# Redesigning a Two-Helix Interface on a HEAT Repeat Protein

## The target and its site

The target was a HEAT repeat domain-containing protein from the archaeon *Methanogenium*; the sequence used may be one domain of it. HEAT repeats are pairs of helices that stack into an elongated scaffold.

Target sequence: MIPEKSVEEIIADLLSDDGVLRQSAESSLKDLPAEIVLPEISVLLRSPDKSIRKRGMELFCCIGCDAVPSLAVLMNDDEWIVRYRAVEALGIIGGDVAHSLLVEALQDSRDHVRYMAAKGLGLSSGIEAADAVAVLLDDENEFVRASSARALGQMNLMAYAPLIEGALQRENYEKTRAVMLEALINLGRDR

The binder was a 63-residue minibinder.

Starting design: MTIEEFKELFDKAEKKLKEDPGFTEEDLFEFISFAKEVVKKHPELKEEYEKALKEFLKSLNKQ

Modelled complex:
Amino acid sequence: MIPEKSVEEIIADLLSDDGVLRQSAESSLKDLPAEIVLPEISVLLRSPDKSIRKRGMELFCCIGCDAVPSLAVLMNDDEWIVRYRAVEALGIIGGDVAHSLLVEALQDSRDHVRYMAAKGLGLSSGIEAADAVAVLLDDENEFVRASSARALGQMNLMAYAPLIEGALQRENYEKTRAVMLEALINLGRDR
Amino acid sequence: MTIEEFKELFDKAEKKLKEDPGFTEEDLFEFISFAKEVVKKHPELKEEYEKALKEFLKSLNKQ
Repeated sequence: MIPEKSVEEIIADLLSDDGVLRQSAESSLKDLPAEIVLPEISVLLRSPDKSIRKRGMELFCCIGCDAVPSLAVLMNDDEWIVRYRAVEALGIIGGDVAHSLLVEALQDSRDHVRYMAAKGLGLSSGIEAADAVAVLLDDENEFVRASSARALGQMNLMAYAPLIEGALQRENYEKTRAVMLEALINLGRDR
Repeated sequence: MTIEEFKELFDKAEKKLKEDPGFTEEDLFEFISFAKEVVKKHPELKEEYEKALKEFLKSLNKQ
């Protein structure tokens, strides 16, 4: 297979409203080495357009575990928007390496990144990270506290119910309280 | 923006929370972060903008 389009042109076609161009670009992408494609996908995470950033994240997920080394670099980017999407992709890809990286992101300076790291660990059943996630039950940000509780509920670990109960008693934001209650109910249903 | 315009944004956000199933928790998180930045950009009237944000957060607690 000899590609007639540059990687940049293939990526542009993947973003097109034209379904024929998108399908052709997806086929062409399969013929390219990941190390050639990943830098171009990384550029998408810097777009001022939220939908393009989201699409870039989805393309990383399509590559799967081969994207993890690139995402490890991107989760340390200066811009929190880039770190946020890299962490999101890691949470979807999952696996032991991704979970270790997500644990690092639980301590990110940006609340959005901490939120997404906890979410990813919950959705990908990173149960070995449960102690690290539980620390975020006392995060300064109410969305991060909610994400922590939700993730612990999703991990289905009864041992963390007392920590969630304690956090609930301290929690003043009703939407976060509702998430904590739902997590406790889910844990109780599995008894 | 004016304090009245700022308060109007909160009314719109509350409406979206109740009526728009496409308005996610992540959208609310982004909105609150934006509101906090607006407060920072109005240092001469910071207390009025902060009060409006606190009232909004308090109203979310009543839902």

Structures and effects alike were computed, not measured: each effect reported here rests on how a structure prediction model scored the interface.

The site lay mostly on target helices, with Asn141 and Tyr173 in loops. It combined aromatic residues (Tyr115, Phe143, Tyr173) with basic ones (Lys50, Arg150, Lys175) and acidic ones (Asp111, Glu142, Glu174). The binder met it with helices 2 and 3. On helix 2, binder Phe29 lay against target Asp111, His112, Tyr115, Asn141 and Phe143, while binder Glu25, Glu26, Asp27 and Glu30 paired with basic target residues. Helix 3 made fewer contacts, near target Glu174. Below, "the parent sequence" means the best design so far.

## Helix 2 beside His112

The first mutant carried threonine in place of Ser33. This binder residue, on helix 2, hydrogen-bonded to the target's His112. With the swap, the overall complex was predicted to be about as tightly bound as before, and the parent sequence stayed as it was. Thr33 kept the hydrogen bond and also packed against His112. Both side chains carry a hydroxyl, which probably explains the similar result.

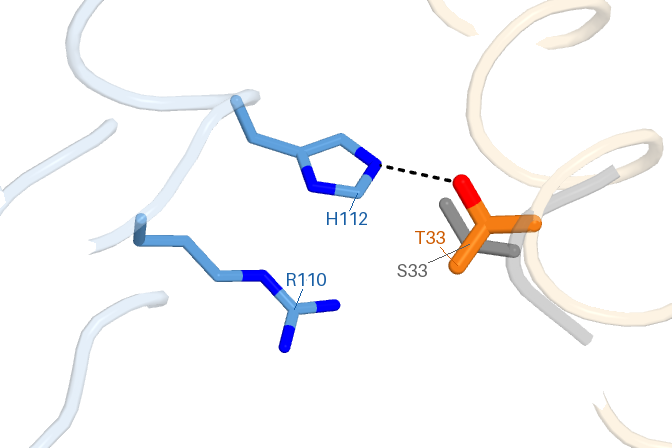
Close-up of threonine in place of Ser33, with the old side chain in gray, the new one in orange and target residues Arg110 and His112 in blue. Throughout, dashed lines are the polar contacts of just the one model drawn; only those that persist from model to model count as bonds in the text.

## Helix 3 beside Tyr173 and Glu174

The next mutant had valine in place of Leu57, a helix 3 residue that made only marginal contact with the target's Tyr173. Next to the parent sequence, the Val57 variant was predicted to bind the target about equally well, so the swap was not carried forward. Val57 had no lasting contact with the target. Since Leu57 had contributed little there, little was probably lost.

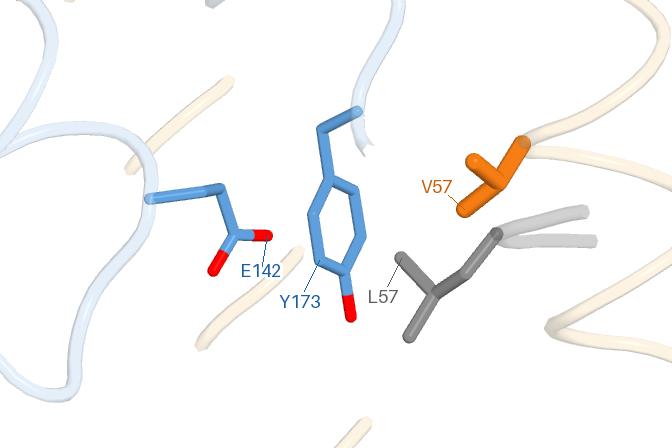
Close-up of valine in place of Leu57, with target residues Glu142 and Tyr173.

Two helix 3 swaps were then made together: histidine in place of Leu57 and alanine in place of Asn61. Leu57 had its slight contact with target Tyr173, while the Asn61 side chain hydrogen-bonded to the backbone of target Glu174 and packed against that residue. Our calculations indicated that the pair favored complex formation with the target, and both swaps were carried forward. His57 packed against target Tyr173 and Lys175; Ala61 still touched Glu174 but lost the hydrogen bond. On helix 2, binder Glu26 exchanged its contacts with target Tyr115 and Lys119 for salt bridges to Lys50 and Arg85 and a hydrogen bond to Tyr84. The wider contacts of His57 may have helped, but the swaps were not separated.

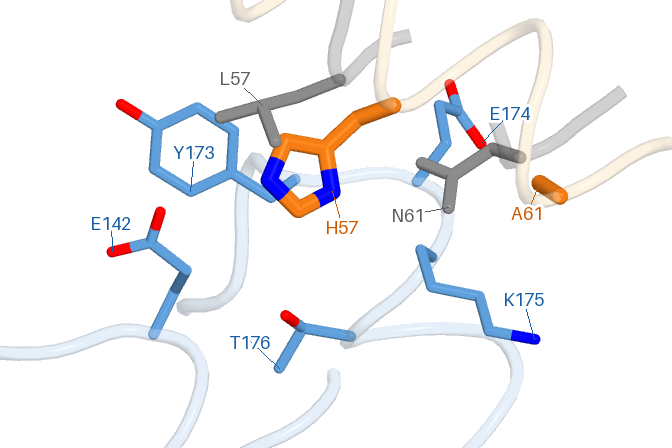
Close-up of histidine in place of Leu57 and alanine in place of Asn61, the old binder laid onto the new pose, with target residues Glu142, Tyr173, Glu174, Lys175 and Thr176.

## Helix 2 at Tyr115 and Phe143

A double mutant placed aspartate at Glu25 and tyrosine at Phe29, both on helix 2. Glu25 hydrogen-bonded to target Tyr115 and formed a salt bridge with Arg150; Phe29 packed against Asp111, His112, Tyr115, Asn141 and Phe143. With both swaps, the overall complex was predicted to be more loosely bound, and the parent sequence was kept. The model settled on no pose reliable enough to show new contacts, so neither swap could be singled out.

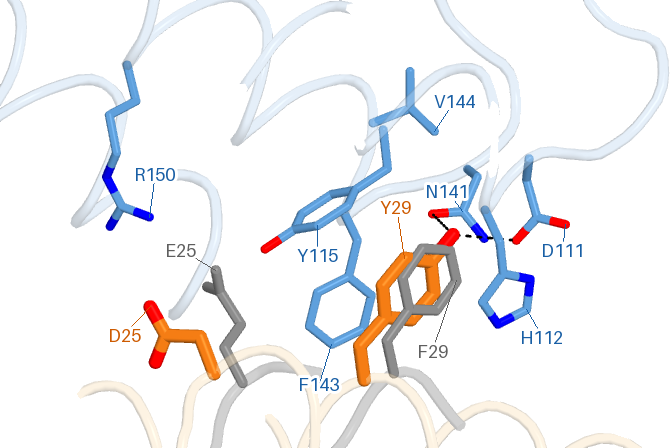
Close-up of aspartate in place of Glu25 and tyrosine in place of Phe29, with target residues Asp111, His112, Tyr115, Asn141, Phe143, Val144 and Arg150.

Leucine in place of Phe29 was tested alone, against the same set of target neighbors. Next to the parent sequence, the Leu29 variant was predicted to bind the target worse, and it was dropped. Leu29 still packed against His112, Tyr115 and Phe143, but no longer against Asp111 or Asn141. Elsewhere, binder Glu26 and Glu30 lost their salt bridges to target Lys50, while binder His57 gained contact with Glu142 and Ser33 moved its hydrogen bond from His112 to Asp111. The smaller, non-aromatic side chain probably filled the site less well.

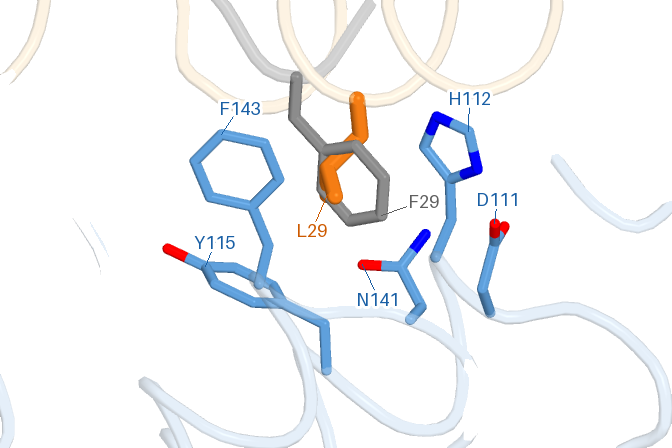
Close-up of leucine in place of Phe29, with target residues Asp111, His112, Tyr115, Asn141 and Phe143.

Tyrosine in place of Phe29 was also tested alone, again replacing the ring that packed among those target residues. Our calculations indicated that this swap disfavored complex formation with the target, so Phe29 remained. Tyr29 kept most of the packing and gained hydrogen bonds to target Asp111 and Asn141. Those bonds did not make up the difference, perhaps because the added hydroxyl brought polarity to a spot that suited a plain ring.

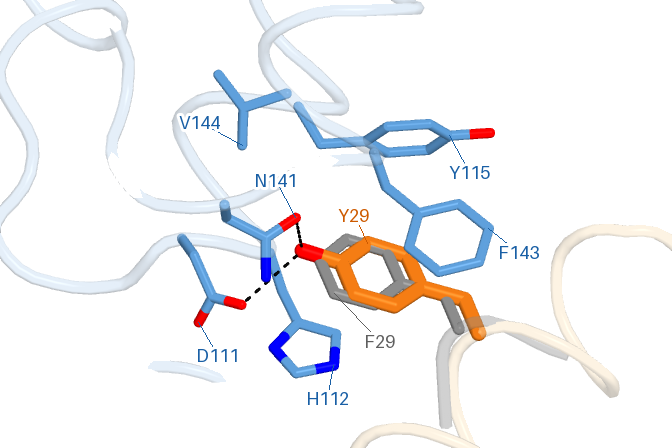
Close-up of tyrosine in place of Phe29, with target residues Asp111, His112, Tyr115, Asn141, Phe143 and Val144.

## Both helices around Phe143 and Lys175

The next mutant had tryptophan in place of Leu60, a helix 3 residue that packed against the target's Lys175. With Trp60, the overall complex was predicted to be far more tightly bound, and the swap was carried forward. Trp60 packed against both Phe143 and Lys175, and neighboring binder Ala61 also came into contact with Lys175. The larger aromatic surface was the likely reason.

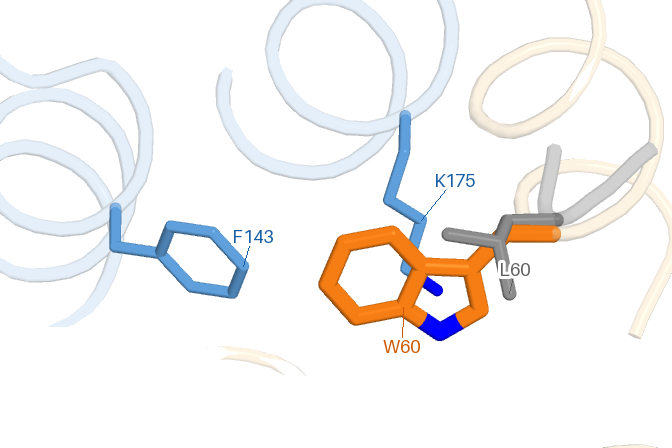
Close-up of tryptophan in place of Leu60, with target residues Phe143 and Lys175.

In this Trp60 background, leucine in place of Phe29 was tried once more; the phenylalanine still packed against target Asp111, His112, Tyr115, Asn141 and Phe143. Next to the parent sequence, the Leu29 variant was predicted to bind the target far worse, and it was dropped. As before, contact with Asp111 and Asn141 was lost. Binder Glu26 also traded its contacts with target Lys50 for a salt bridge to Lys119. The loss of aromatic bulk again seemed the simplest explanation.

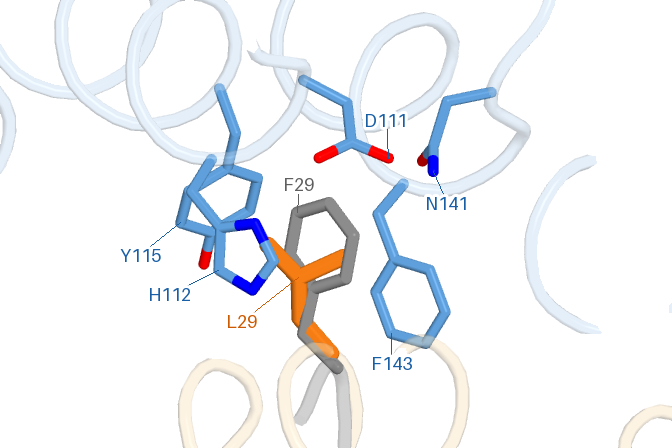
Close-up of leucine in place of Phe29 in the Trp60 background, with target residues Asp111, His112, Tyr115, Asn141 and Phe143.

A double mutant combined methionine in place of Phe29 with leucine in place of Ile32. Ile32, also on helix 2, packed against target Phe143, as did Phe29 within its wider set of contacts. Our calculations indicated that the pair strongly disfavored complex formation with the target, and neither swap was kept. Met29 lost contact with target Asp111 and Asn141, whereas Leu32 still met Phe143. The binder's Ser33 lost its hydrogen bond to His112, and its Lys36 lost a salt bridge to Glu142. Methionine's lack of a ring may have contributed, but the share of each swap is unknown.

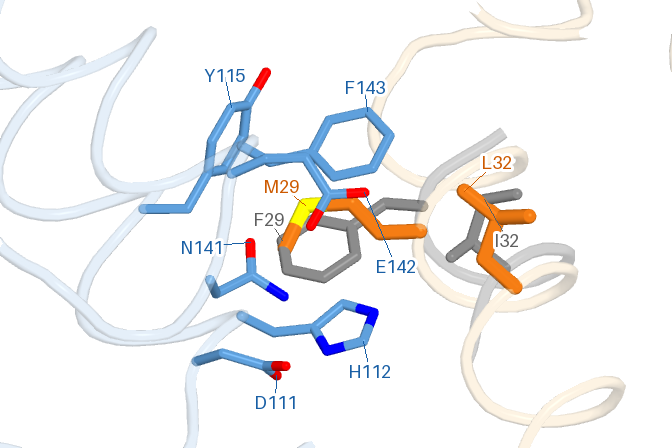
Close-up of methionine in place of Phe29 and leucine in place of Ile32, with target residues Asp111, His112, Tyr115, Asn141, Glu142 and Phe143.

Leucine then took the place of Ala61, the helix 3 residue packed against target Glu174 and Lys175. With this swap, the overall complex was predicted to be far more loosely bound, and Ala61 was retained. Leu61 kept contact with Lys175 but lost it with Glu174. The bulkier side chain was probably too large for this position.

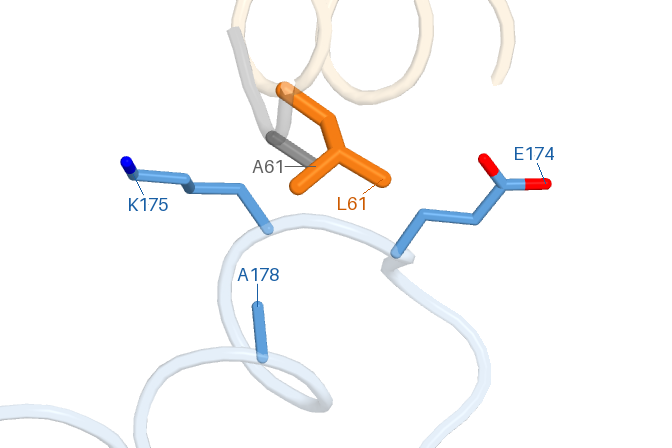
Close-up of leucine in place of Ala61, with target residues Glu174, Lys175 and Ala178.

On helix 2, valine was put in place of Leu28, which packed against the target's Phe143. Next to the parent sequence, the Val28 variant was predicted to bind the target better, and the swap was carried forward. Val28 still packed against Phe143, while binder Glu26 lost its hydrogen bond to target Tyr84. These contacts do not explain the gain.

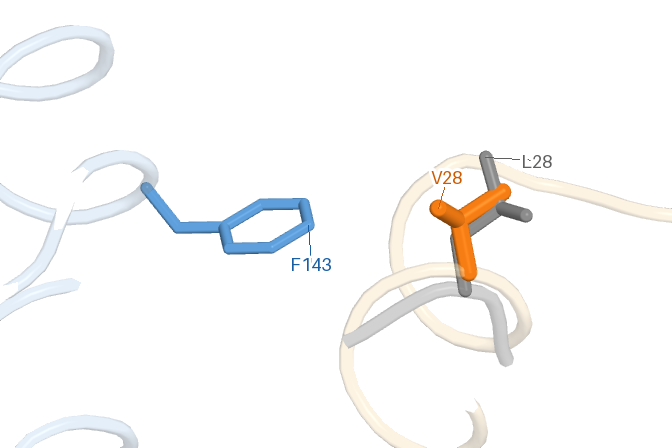
Close-up of valine in place of Leu28, with target residue Phe143.

## The charged edge at Lys50

Tyrosine in place of Glu26 altered a helix 2 residue that formed salt bridges with target Lys50 and Arg85 and packed against Tyr84, though it also sat near the like-charged Glu88. Our calculations indicated that this swap strongly disfavored complex formation with the target, so Glu26 stayed. Tyr26 packed against Lys50 and Tyr84 but could not form the salt bridges. That loss of negative charge beside basic residues was the likely cause.

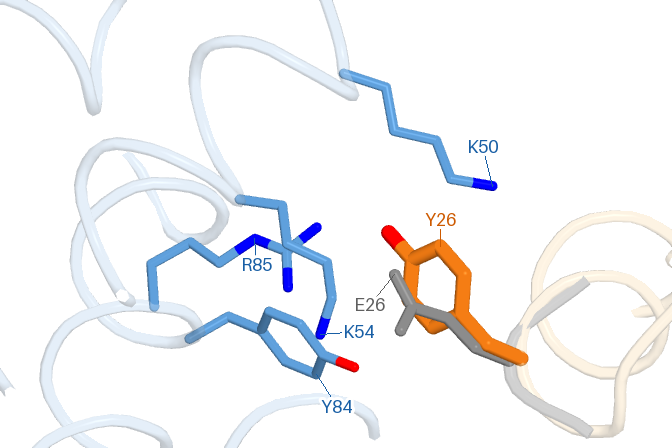
Close-up of tyrosine in place of Glu26, with target residues Lys50, Lys54, Tyr84 and Arg85.

A further double mutant had phenylalanine in place of Asp27 and leucine in place of Phe29. Asp27 formed a salt bridge with target Lys50, and Phe29 held its usual place among Asp111, His112, Tyr115, Asn141 and Phe143. With both swaps, the overall complex was predicted to be far more loosely bound, and the parent sequence was kept. No dependable pose emerged. Leucine at position 29 had already fared poorly alone, so the effect of Phe27 remained unclear.

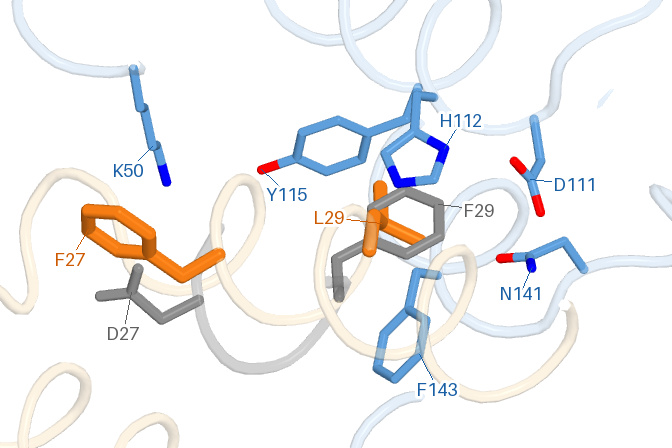
Close-up of phenylalanine in place of Asp27 and leucine in place of Phe29, with target residues Lys50, Asp111, His112, Tyr115, Asn141 and Phe143.

Glutamate in place of Asp27 was next paired with tyrosine in place of Phe29, affecting the same salt bridge to target Lys50 and the same aromatic packing. Next to the parent sequence, this variant was predicted to bind the target far worse, and neither swap was kept. Glu27 preserved the salt bridge, and Tyr29 hydrogen-bonded to target Asp111, Asn141 and the backbone of His112. However, the binder shifted, Glu25 lost its packing against Tyr115 and Phe143, and Glu26 lost its salt bridge to Lys50. Tyr29 may have been responsible, given its earlier result alone, but Glu27 was not tested separately.

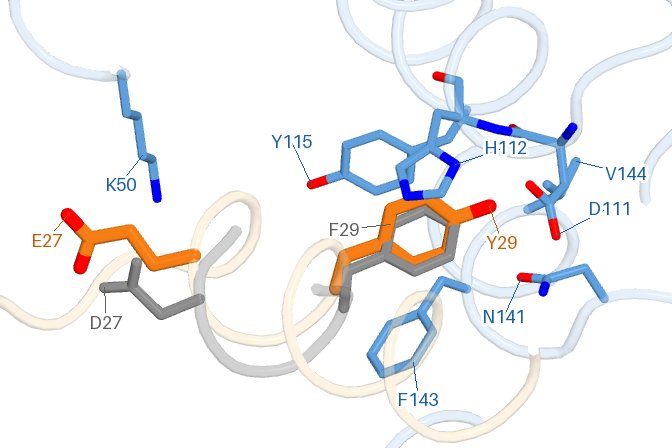
Close-up of glutamate in place of Asp27 and tyrosine in place of Phe29, with target residues Lys50, Asp111, His112, Tyr115, Asn141, Phe143 and Val144.

Arginine in place of Glu25 was combined with methionine in place of Asp27. Glu25 bonded to target Tyr115 and Arg150 and packed against Phe143, while Asp27 paired with Lys50. Our calculations indicated that the two swaps strongly disfavored complex formation with the target, and both were dropped. The predicted pose was too uncertain to show new contacts. Removing acidic groups near basic target residues was a plausible cause, though the swaps cannot be judged individually.

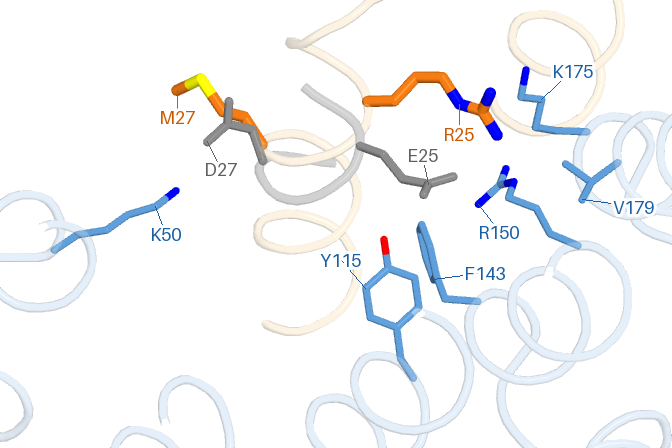
Close-up of arginine in place of Glu25 and methionine in place of Asp27, the variant laid onto the earlier design's pose, with target residues Lys50, Tyr115, Phe143, Arg150, Lys175 and Val179.

## Aromatic contacts on both helices

Tryptophan in place of Phe29 put a larger ring system against the same target residues, Asp111, His112, Tyr115, Asn141 and Phe143. With this swap, the overall complex was predicted to be far more loosely bound, and Phe29 was retained. Trp29 touched all of the same residues, but binder Ser33 lost its hydrogen bond to His112 and Glu26 its packing against Tyr84. The extra size probably disturbed the fit nearby.

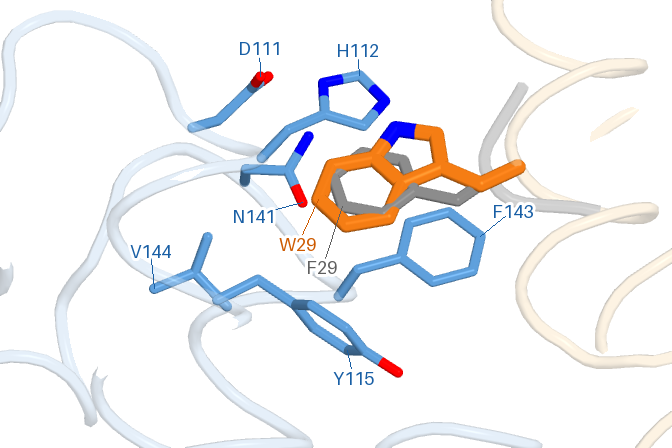
Close-up of tryptophan in place of Phe29, with target residues Asp111, His112, Tyr115, Asn141, Phe143 and Val144.

Aspartate in place of Trp60 replaced the helix 3 side chain that packed against target Phe143 and Lys175. Next to the parent sequence, the Asp60 variant was predicted to bind the target far worse, and Trp60 was kept. Asp60 made no lasting contact with the target, and binder Glu26 moved from Lys50, Tyr84 and Arg85 to Tyr115 and Lys119. A small, charged side chain could not replace the lost aromatic packing.

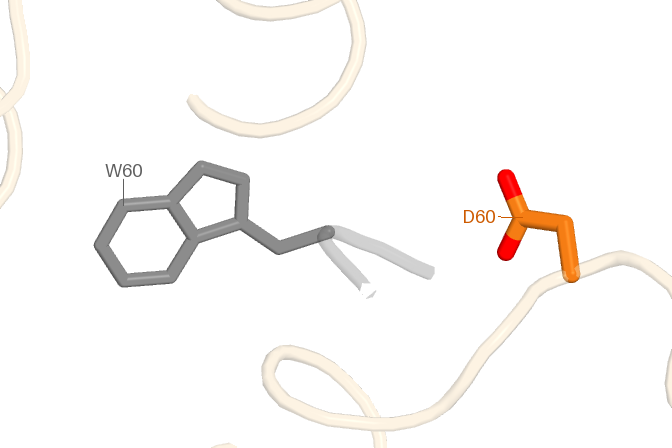
Close-up of aspartate in place of Trp60, the old binder laid onto the new pose, with no target residue close enough to be drawn.

## The final design

The best design carried valine in place of Leu28, histidine in place of Leu57, tryptophan in place of Leu60 and alanine in place of Asn61. It was predicted to bind far better than the starting design, with a confidently modelled interface.

Final design: MTIEEFKELFDKAEKKLKEDPGFTEEDVFEFISFAKEVVKKHPELKEEYEKALKEFHKSWAKQ

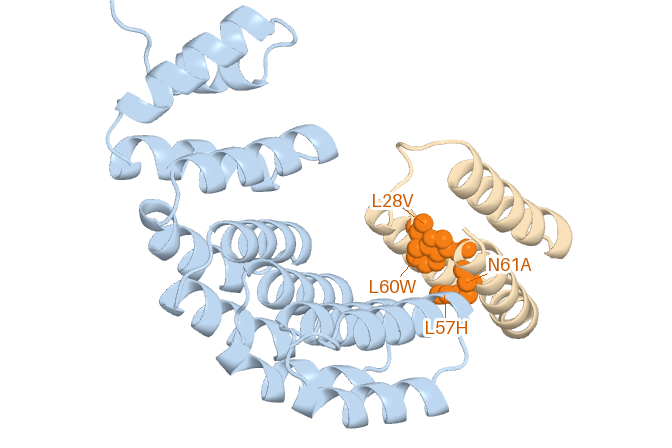
The whole final complex, with the target in pale blue, the binder in pale orange and the side chains that differ from the start as orange spheres.

## What this target wants from a binder

The predictions favor an aromatic anchor from each helix. At position 29 they favor phenylalanine specifically: leucine, tyrosine and tryptophan each fared worse alone, and methionine did so alongside a second swap. Extra hydrogen bonds or a larger ring did not compensate. At position 60 they favor tryptophan against target Phe143 and Lys175, over both leucine and aspartate.

Around these anchors, the predictions favor acidic side chains facing the target's basic residues. The evidence is clearest for Glu26, near Lys50 and Arg85. Glu25 and Asp27 appear to play similar parts opposite Arg150 and Lys50, but they were changed only in combinations, so their individual importance is less certain.

Smaller positions call for restraint. Alanine is favored over leucine at position 61, and valine over leucine at position 28, where the reason is unclear. Position 33 accepted serine or threonine, both able to hydrogen-bond to target His112. Histidine at position 57 belonged to a favorable pair, so its own contribution is unproven. Overall, the predictions advise against trading the ring of Phe29 for another side chain, removing negative charge at position 26, or adding bulk at position 61.